The target was the C-terminal domain-containing protein of the microcin J25-processing McjB type from Sphingomonadaceae.

Target sequence: MLHRAFCRSAGRLIAFLEHNRGGNSDGEKLKFPYSRLFPQNCCEGVSAIFSILLAEKYGLKDVAIIRGTDPGPYEHHFWVRAGGRIYDLTAQQFGGLEPVFGALEHPLAVKFSDQTERGETDAVDRDEIIALYHRDIIPF

Starting minibinder sequence: MALSRSEQLARLAELLEEYVPGFDPDSPEFKAEGERFLRLFPRNPDVTVEDFVETVRFRQRRRRRR

The two are predicted to dock like this:
Amino acid sequence: MLHRAFCRSAGRLIAFLEHNRGGNSDGEKLKFPYSRLFPQNCCEGVSAIFSILLAEKYGLKDVAIIRGTDPGPYEHHFWVRAGGRIYDLTAQQFGGLEPVFGALEHPLAVKFSDQTERGETDAVDRDEIIALYHRDIIPF
Amino acid sequence: MALSRSEQLARLAELLEEYVPGFDPDSPEFKAEGERFLRLFPRNPDVTVEDFVETVRFRQRRRRRR
Repeated sequence: MLHRAFCRSAGRLIAFLEHNRGGNSDGEKLKFPYSRLFPQNCCEGVSAIFSILLAEKYGLKDVAIIRGTDPGPYEHHFWVRAGGRIYDLTAQQFGGLEPVFGALEHPLAVKFSDQTERGETDAVDRDEIIALYHRDIIPF
Repeated sequence: MALSRSEQLARLAELLEEYVPGFDPDSPEFKAEGERFLRLFPRNPDVTVEDFVETVRFRQRRRRRR
């Protein structure tokens, strides 16, 4: 089913982002706000990349970036809803969590209880992401 | 010393005047990013002022191209 393919793509993207943030070889191939600290502090950009590439690779129309807000400290966290399932490639920044691959509900939905859908974001360059994907630089 | 959030944002704006030509210190986008940075910086030793400057510059360029 599509969610298994999305999980494989998520895994490839996570591995790329871990290598990209700094390292032992070719340097940073993709730079966006806080990308050097992945998975910390870059949830908006990562969610955007994942949603862009889901649309580009799979033709998916049912994809949205979700901004969740914790109303107590007024902190935001971003993730993706795709095909009715939740994907959060930066959830591991929170202690005791793993990345979320196709869950029916976000494990932190109670914490980030005020949720809105986002259309576009300035956290990444869409044309750059698509180009890097077609050049086989971003595996997906 | 205990600077107010408004004073902290003003100091960030002064920094940005040097490094991000044409940013708007009164924009909601700067204020939101500045408040986010001010919450992150004390809690996360890996977050730097350079990260903040680069973020503001990046987002500004994306908005101007739209």

All structures and effects described here were computed, and none was confirmed by experiment.

## R39K

The first mutant carried R39K in binder helix 2, where the arginine only grazed target P73, Y74 and E75. Predicted binding held steady, and the starting design remained the parent. The lysine hydrogen-bonded to the backbone of P73, suggesting that either long, basic side chain could serve here.

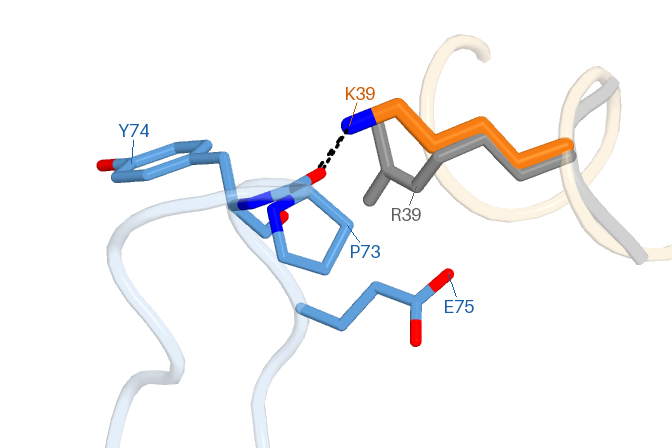
R39K near target P73, Y74 and E75, with the old side chain gray, the new one orange and target residues blue. Only one of the repeated predictions is pictured each time, with dashes for its possible hydrogen bonds; the text goes by what most predictions agree on, which may be fewer bonds.

## R59N

In helix 3, R59N replaced an arginine that formed salt bridges with target E44 and D122 and packed against D122 and A123. Modelled binding was impaired, and no reliable complex emerged. Asparagine probably lacked both the reach and the charge to engage these carboxylates.

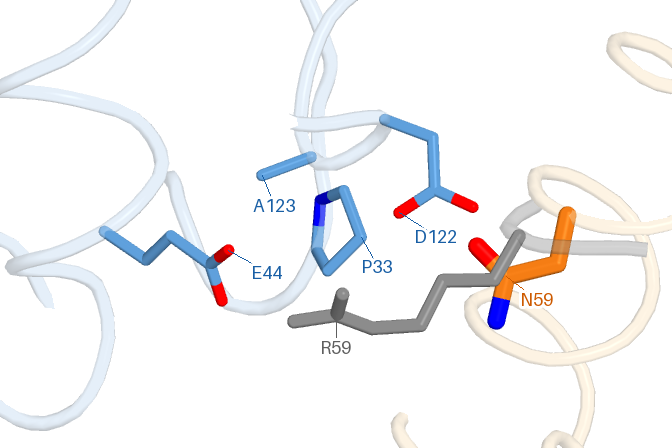
R59N with target P33, E44, D122 and A123.

## L40I/F52L/R63W

This mutant altered binder L40, which rested on target N41; F52, which brushed target Y34; and R63, which paired with target D122. Together the mutations reduced predicted binding and left the binder's placement uncertain. Losing the R63 charge may have mattered, but its effect could not be separated from the others.

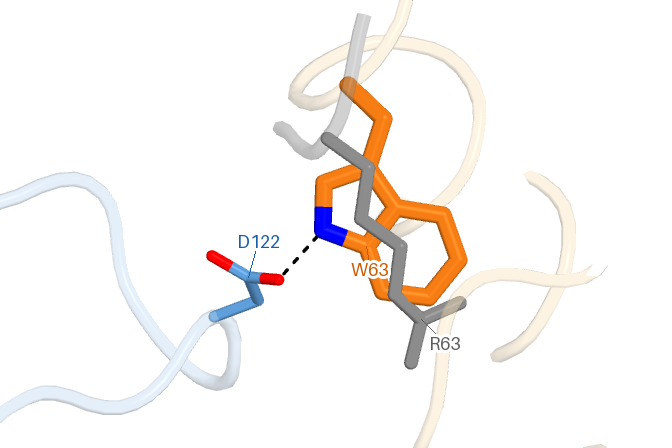
R63W beside target D122.

## R39M/R43V/D51Y

Along with R39, this mutant replaced binder R43, salt-bridged to target E75, and D51, which packed on target Y34 and paired with target R36. The resulting binder was predicted to grip far less firmly than the parent, with no dependable arrangement on the target. Removing charges from separate parts of the interface was a plausible cause.

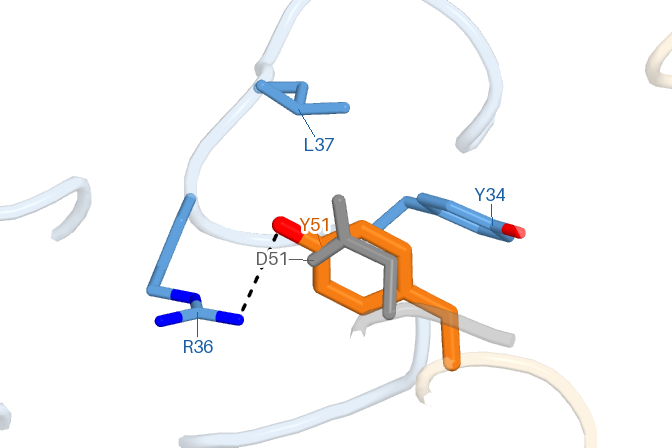
D51Y with target Y34, R36 and L37.

## F58W/R59E/R62Y

These mutations all lay in helix 3. Binder F58 nestled against target F32, P33, A123 and V124, R59 bridged target E44 and D122, and R62 packed along target D122 and D125, pairing with the latter. Predicted affinity fell sharply, and the complex could not be modelled with confidence. Glutamate facing an acidic patch may have been repelled, and the larger rings may have fitted poorly, but no mutation was isolated.

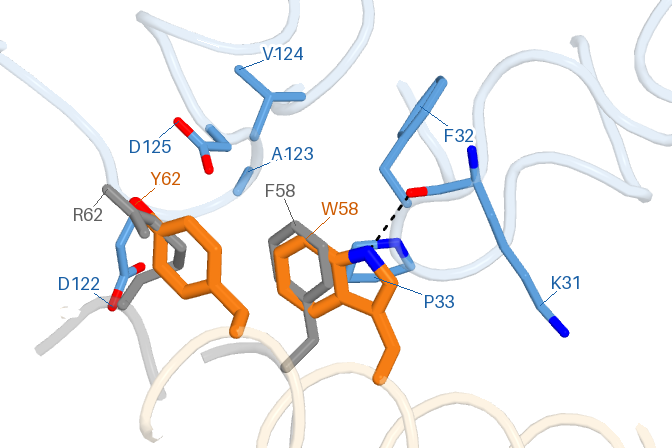
F58W and R62Y with target K31, F32, P33 and D122 through D125.

## D51E

D51E lengthened the helix 3 carboxylate that lay against target Y34 and R36. With this mutation, the predictions showed much looser binding and no trustworthy complex. Since the charge was retained, the position appeared to demand aspartate's shorter reach as well.

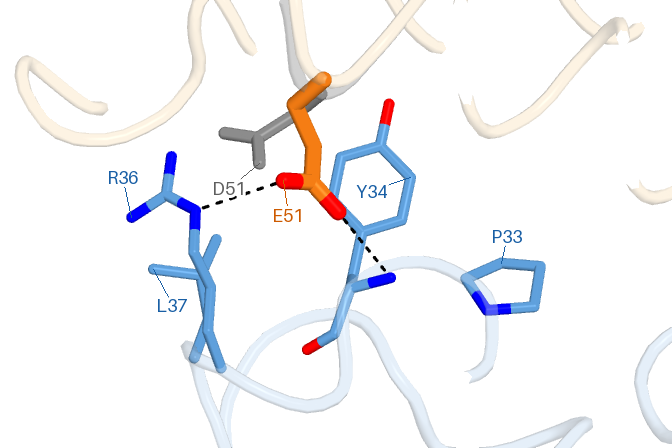
D51E with target P33, Y34, R36 and L37.

## D51R

D51R reversed the charge of the same partner of target R36. Computed binding was severely impaired, again without a settled position for the binder. Arginine would face a like charge and, as with glutamate and tyrosine, might simply have been too large.

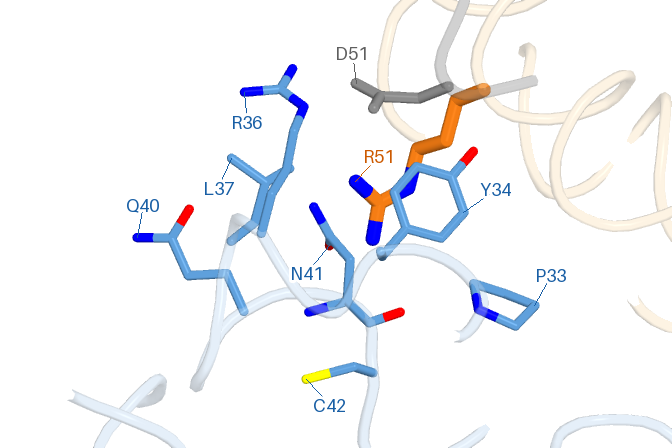
D51R laid onto the parent's pose, with target P33, Y34, R36, L37 and Q40 through C42.

## R43Y/F52M/R63M

This mutant replaced binder R43 and R63, the partners of target E75 and D122 respectively, and F52 at the fringe of target Y34. The combination greatly reduced predicted binding and gave no convincing complex. Lost charge pairing was one possible explanation, and disturbed packing around F52 another.

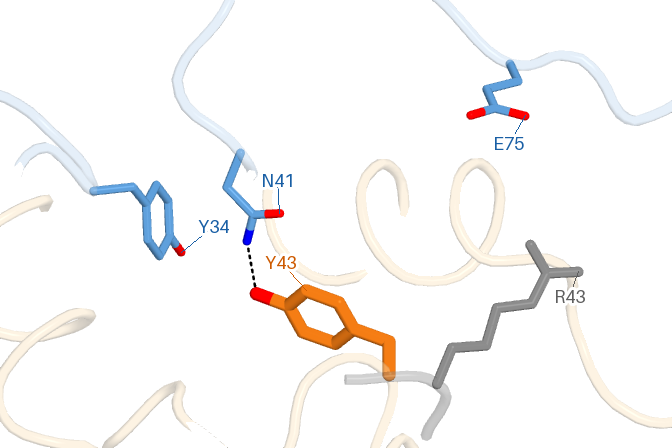
R43Y with target Y34, N41 and E75.

## E54D

E54D shortened a helix 3 residue that made no persistent target contact. The mutant was predicted to hold the target about as firmly as the parent, which was retained. The aspartate only skimmed target K31, consistent with a peripheral site that tolerated either acid.

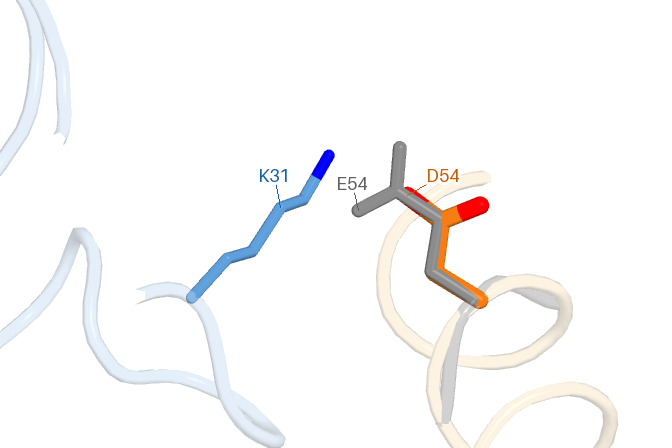
E54D near target K31.

## A32E

A32E placed a carboxylate in helix 2, where alanine had no lasting contact with the target. Predicted affinity improved, and this mutant became the parent. E32 formed a salt bridge with target R67, while binder R39 now paired with target E75 and binder R36 packed on target N41. The added charge pairing probably helped to seat helix 2.

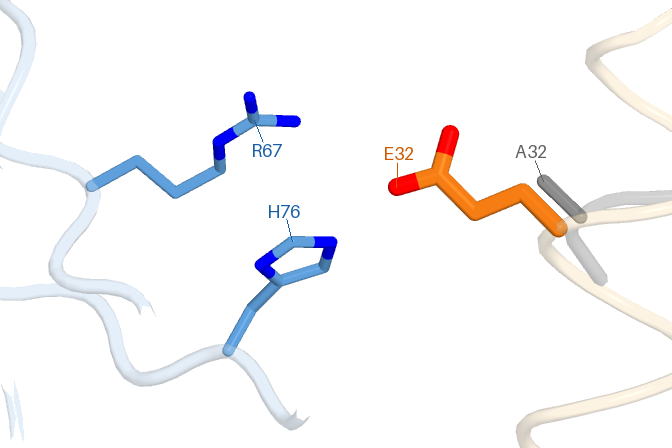
A32E with target R67 and H76.

## T55W

In the new parent, T55 of helix 3 packed on target P33 and Y34. Introducing T55W loosened modelled binding markedly, and no credible complex was found. The indole ring was probably too bulky for a spot where the helix lay close to the target loop.

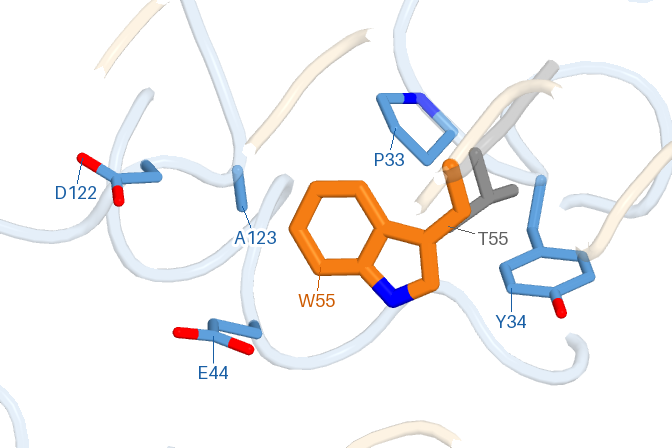
T55W with target P33, Y34, E44, D122 and A123.

## R39N

R39N replaced an arginine that by now packed against target E75 and formed a salt bridge with it. Predicted binding was impaired. Asparagine made only glancing contact with target P73, Y74 and E75, and the salt bridges from binder E54 to target K31 and from binder R63 to target D122 also disappeared. Unlike lysine, it may have offered too little length and charge.

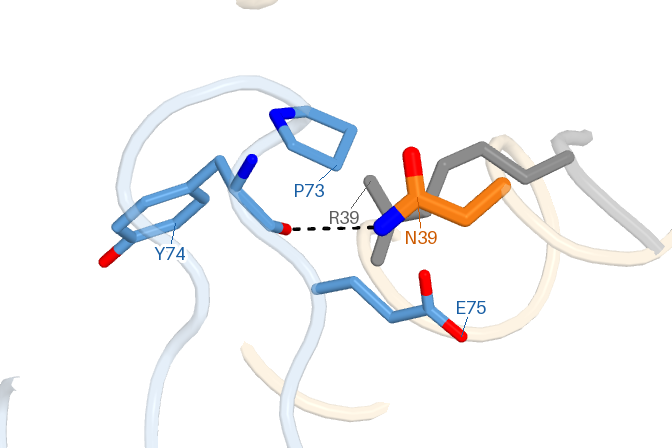
R39N near target P73, Y74 and E75.

## R62K

R62K kept a positive charge where arginine packed on target D122 and D125 and paired with D125. The mutation reduced computed binding relative to the parent. Lysine preserved the packing and reached target V124, hydrogen-bonding to its backbone, but the D125 salt bridge was lost, as was that between binder R63 and D122. Arginine's broad guanidinium group seemed better suited to this acidic loop.

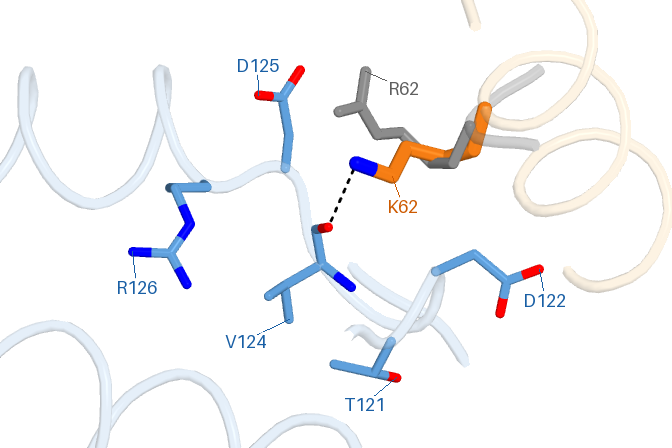
R62K with target T121, D122 and V124 through R126.

## R36Q

Binder R36, in helix 2, packed on target Y34 and N41 and hydrogen-bonded to the N41 backbone. R36Q yielded a binder predicted to grip more firmly, and it became the parent. Glutamine instead packed on target H76 and hydrogen-bonded to the backbone of target Y74. Binder E32 gained a hydrogen bond to H76, and binder R39 traded target E75 for the backbone of target P73. Engaging this strand apparently outweighed the lost contacts, which included the pairing of binder E54 with target K31.

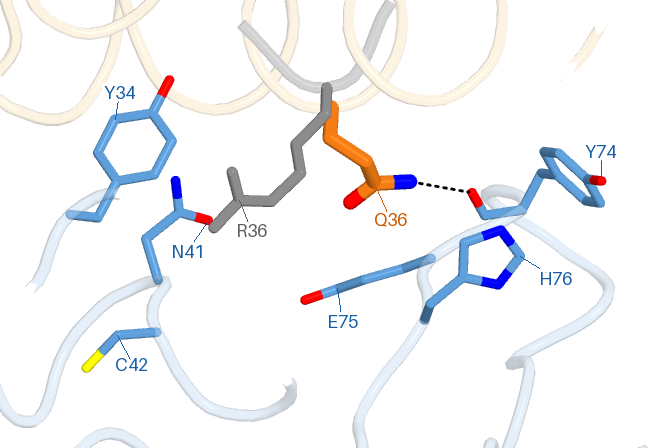
R36Q with target Y34, N41, C42 and Y74 through H76.

## T48A

T48A altered the loop just before helix 3, where threonine made only marginal contact with target R36. Predicted affinity dropped steeply, and the binder had no well-defined placement. The contacts did not explain this, although the threonine may have capped helix 3 and so supported the binder's own fold.

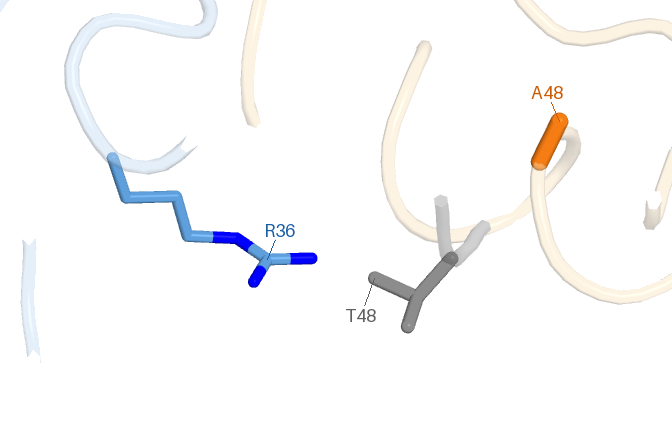
T48A laid onto the parent's pose, near target R36.

## R5E/L40M/T55A

Binder R5, in helix 1, had no regular target contact, whereas L40 rested on target N41 and T55 on target P33 and Y34. With these mutations the predictions showed tighter binding, and the mutant became the parent. E5 stayed clear of the target, M40 reached both Y34 and N41, and A55 kept threonine's packing partners. Binder E32 and Q36 added hydrogen bonds to target Y74 and the H76 backbone, respectively, although binder E33 came near the like charge of target D122. A snugger fit around Y34 was plausible, but no single mutation could be credited.

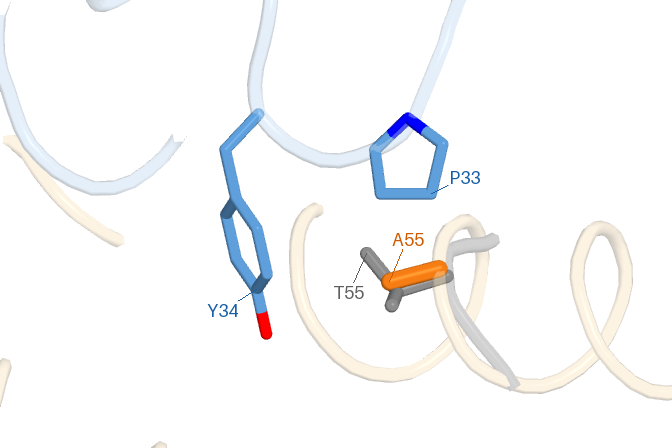
T55A against target P33 and Y34.

## V47A

V47A trimmed a residue in the loop between helices 2 and 3 that packed on target Y34 and L37. Modelled binding was impaired. Alanine merely brushed target R36, L37 and N41. Binder M40 lost its packing on Y34, although binder E33 and F37 made new contacts with that ring. Valine's branched side chain had probably filled a hydrophobic space that alanine could not.

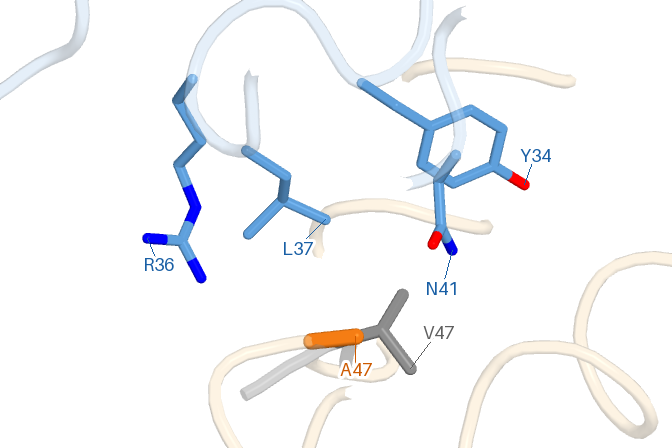
V47A with target Y34, R36, L37 and N41.

## Q36S

Q36S shortened the binder glutamine that hydrogen-bonded to the backbone of target Y74 and H76 and packed on H76. The mutation reduced predicted binding. Serine kept no stable target contact, and binder E32 lost its hydrogen bond to Y74. A polar group alone seemed insufficient without the length to reach the strand.

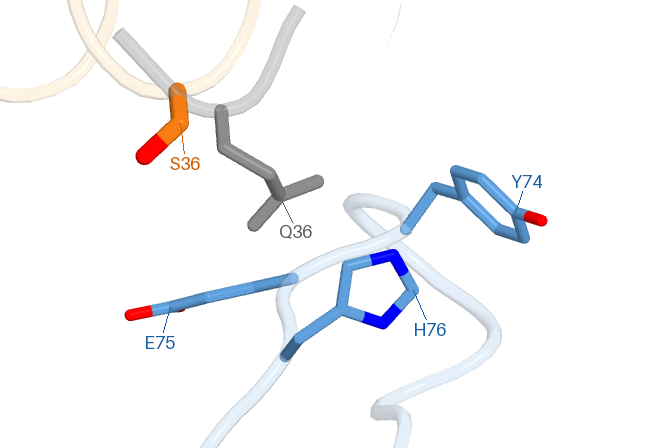
Q36S near target Y74, E75 and H76.

## What the predictions favored

The best design carried R5E/A32E/R36Q/L40M/T55A. It had a confidently modelled interface and was predicted to bind far better than the starting design.

Final sequence: MALSESEQLARLAELLEEYVPGFDPDSPEFKEEGEQFLRMFPRNPDVTVEDFVEAVRFRQRRRRRR

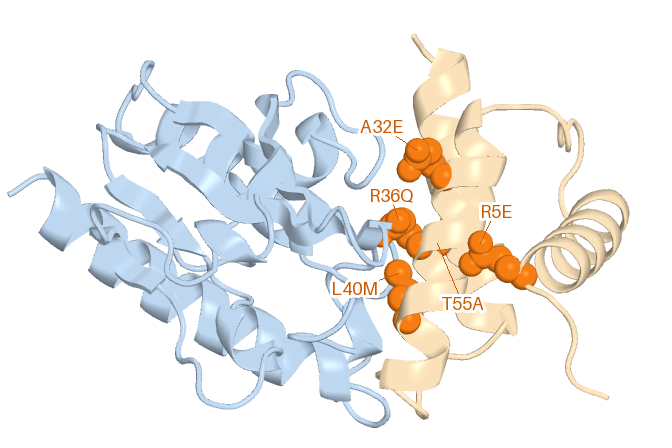
The final complex, with the target pale blue, the binder pale orange and side chains that differ from the start as orange spheres.

The predictions favored close nonpolar packing around target F32, P33, Y34 and L37. The binder supplied this through V47, M40, a small residue at 55 and F58, which also covered target A123 and V124; M40 and F58 were never tested alone. Beside this patch, target R36 called for the short carboxylate of binder D51.

Target E44, D122 and D125 favored a basic face on helix 3, with arginine at binder positions 59 and 62 and further salt bridges from R63 and R65. Around target P73 through H76, the preference was for polar side chains with reach: glutamate at binder position 32, glutamine at 36 and arginine or lysine at 39, while binder R43 paired with target E75.

The changes to avoid, by these predictions, were enlarging binder positions 51 or 55, removing positive charge opposite the acidic loop, cutting 36, 39 or 47 down to short side chains, and replacing T48 with alanine. Even substitutions that conserved charge, D51E and R62K, were disfavored, suggesting that this target read side-chain shape as closely as charge.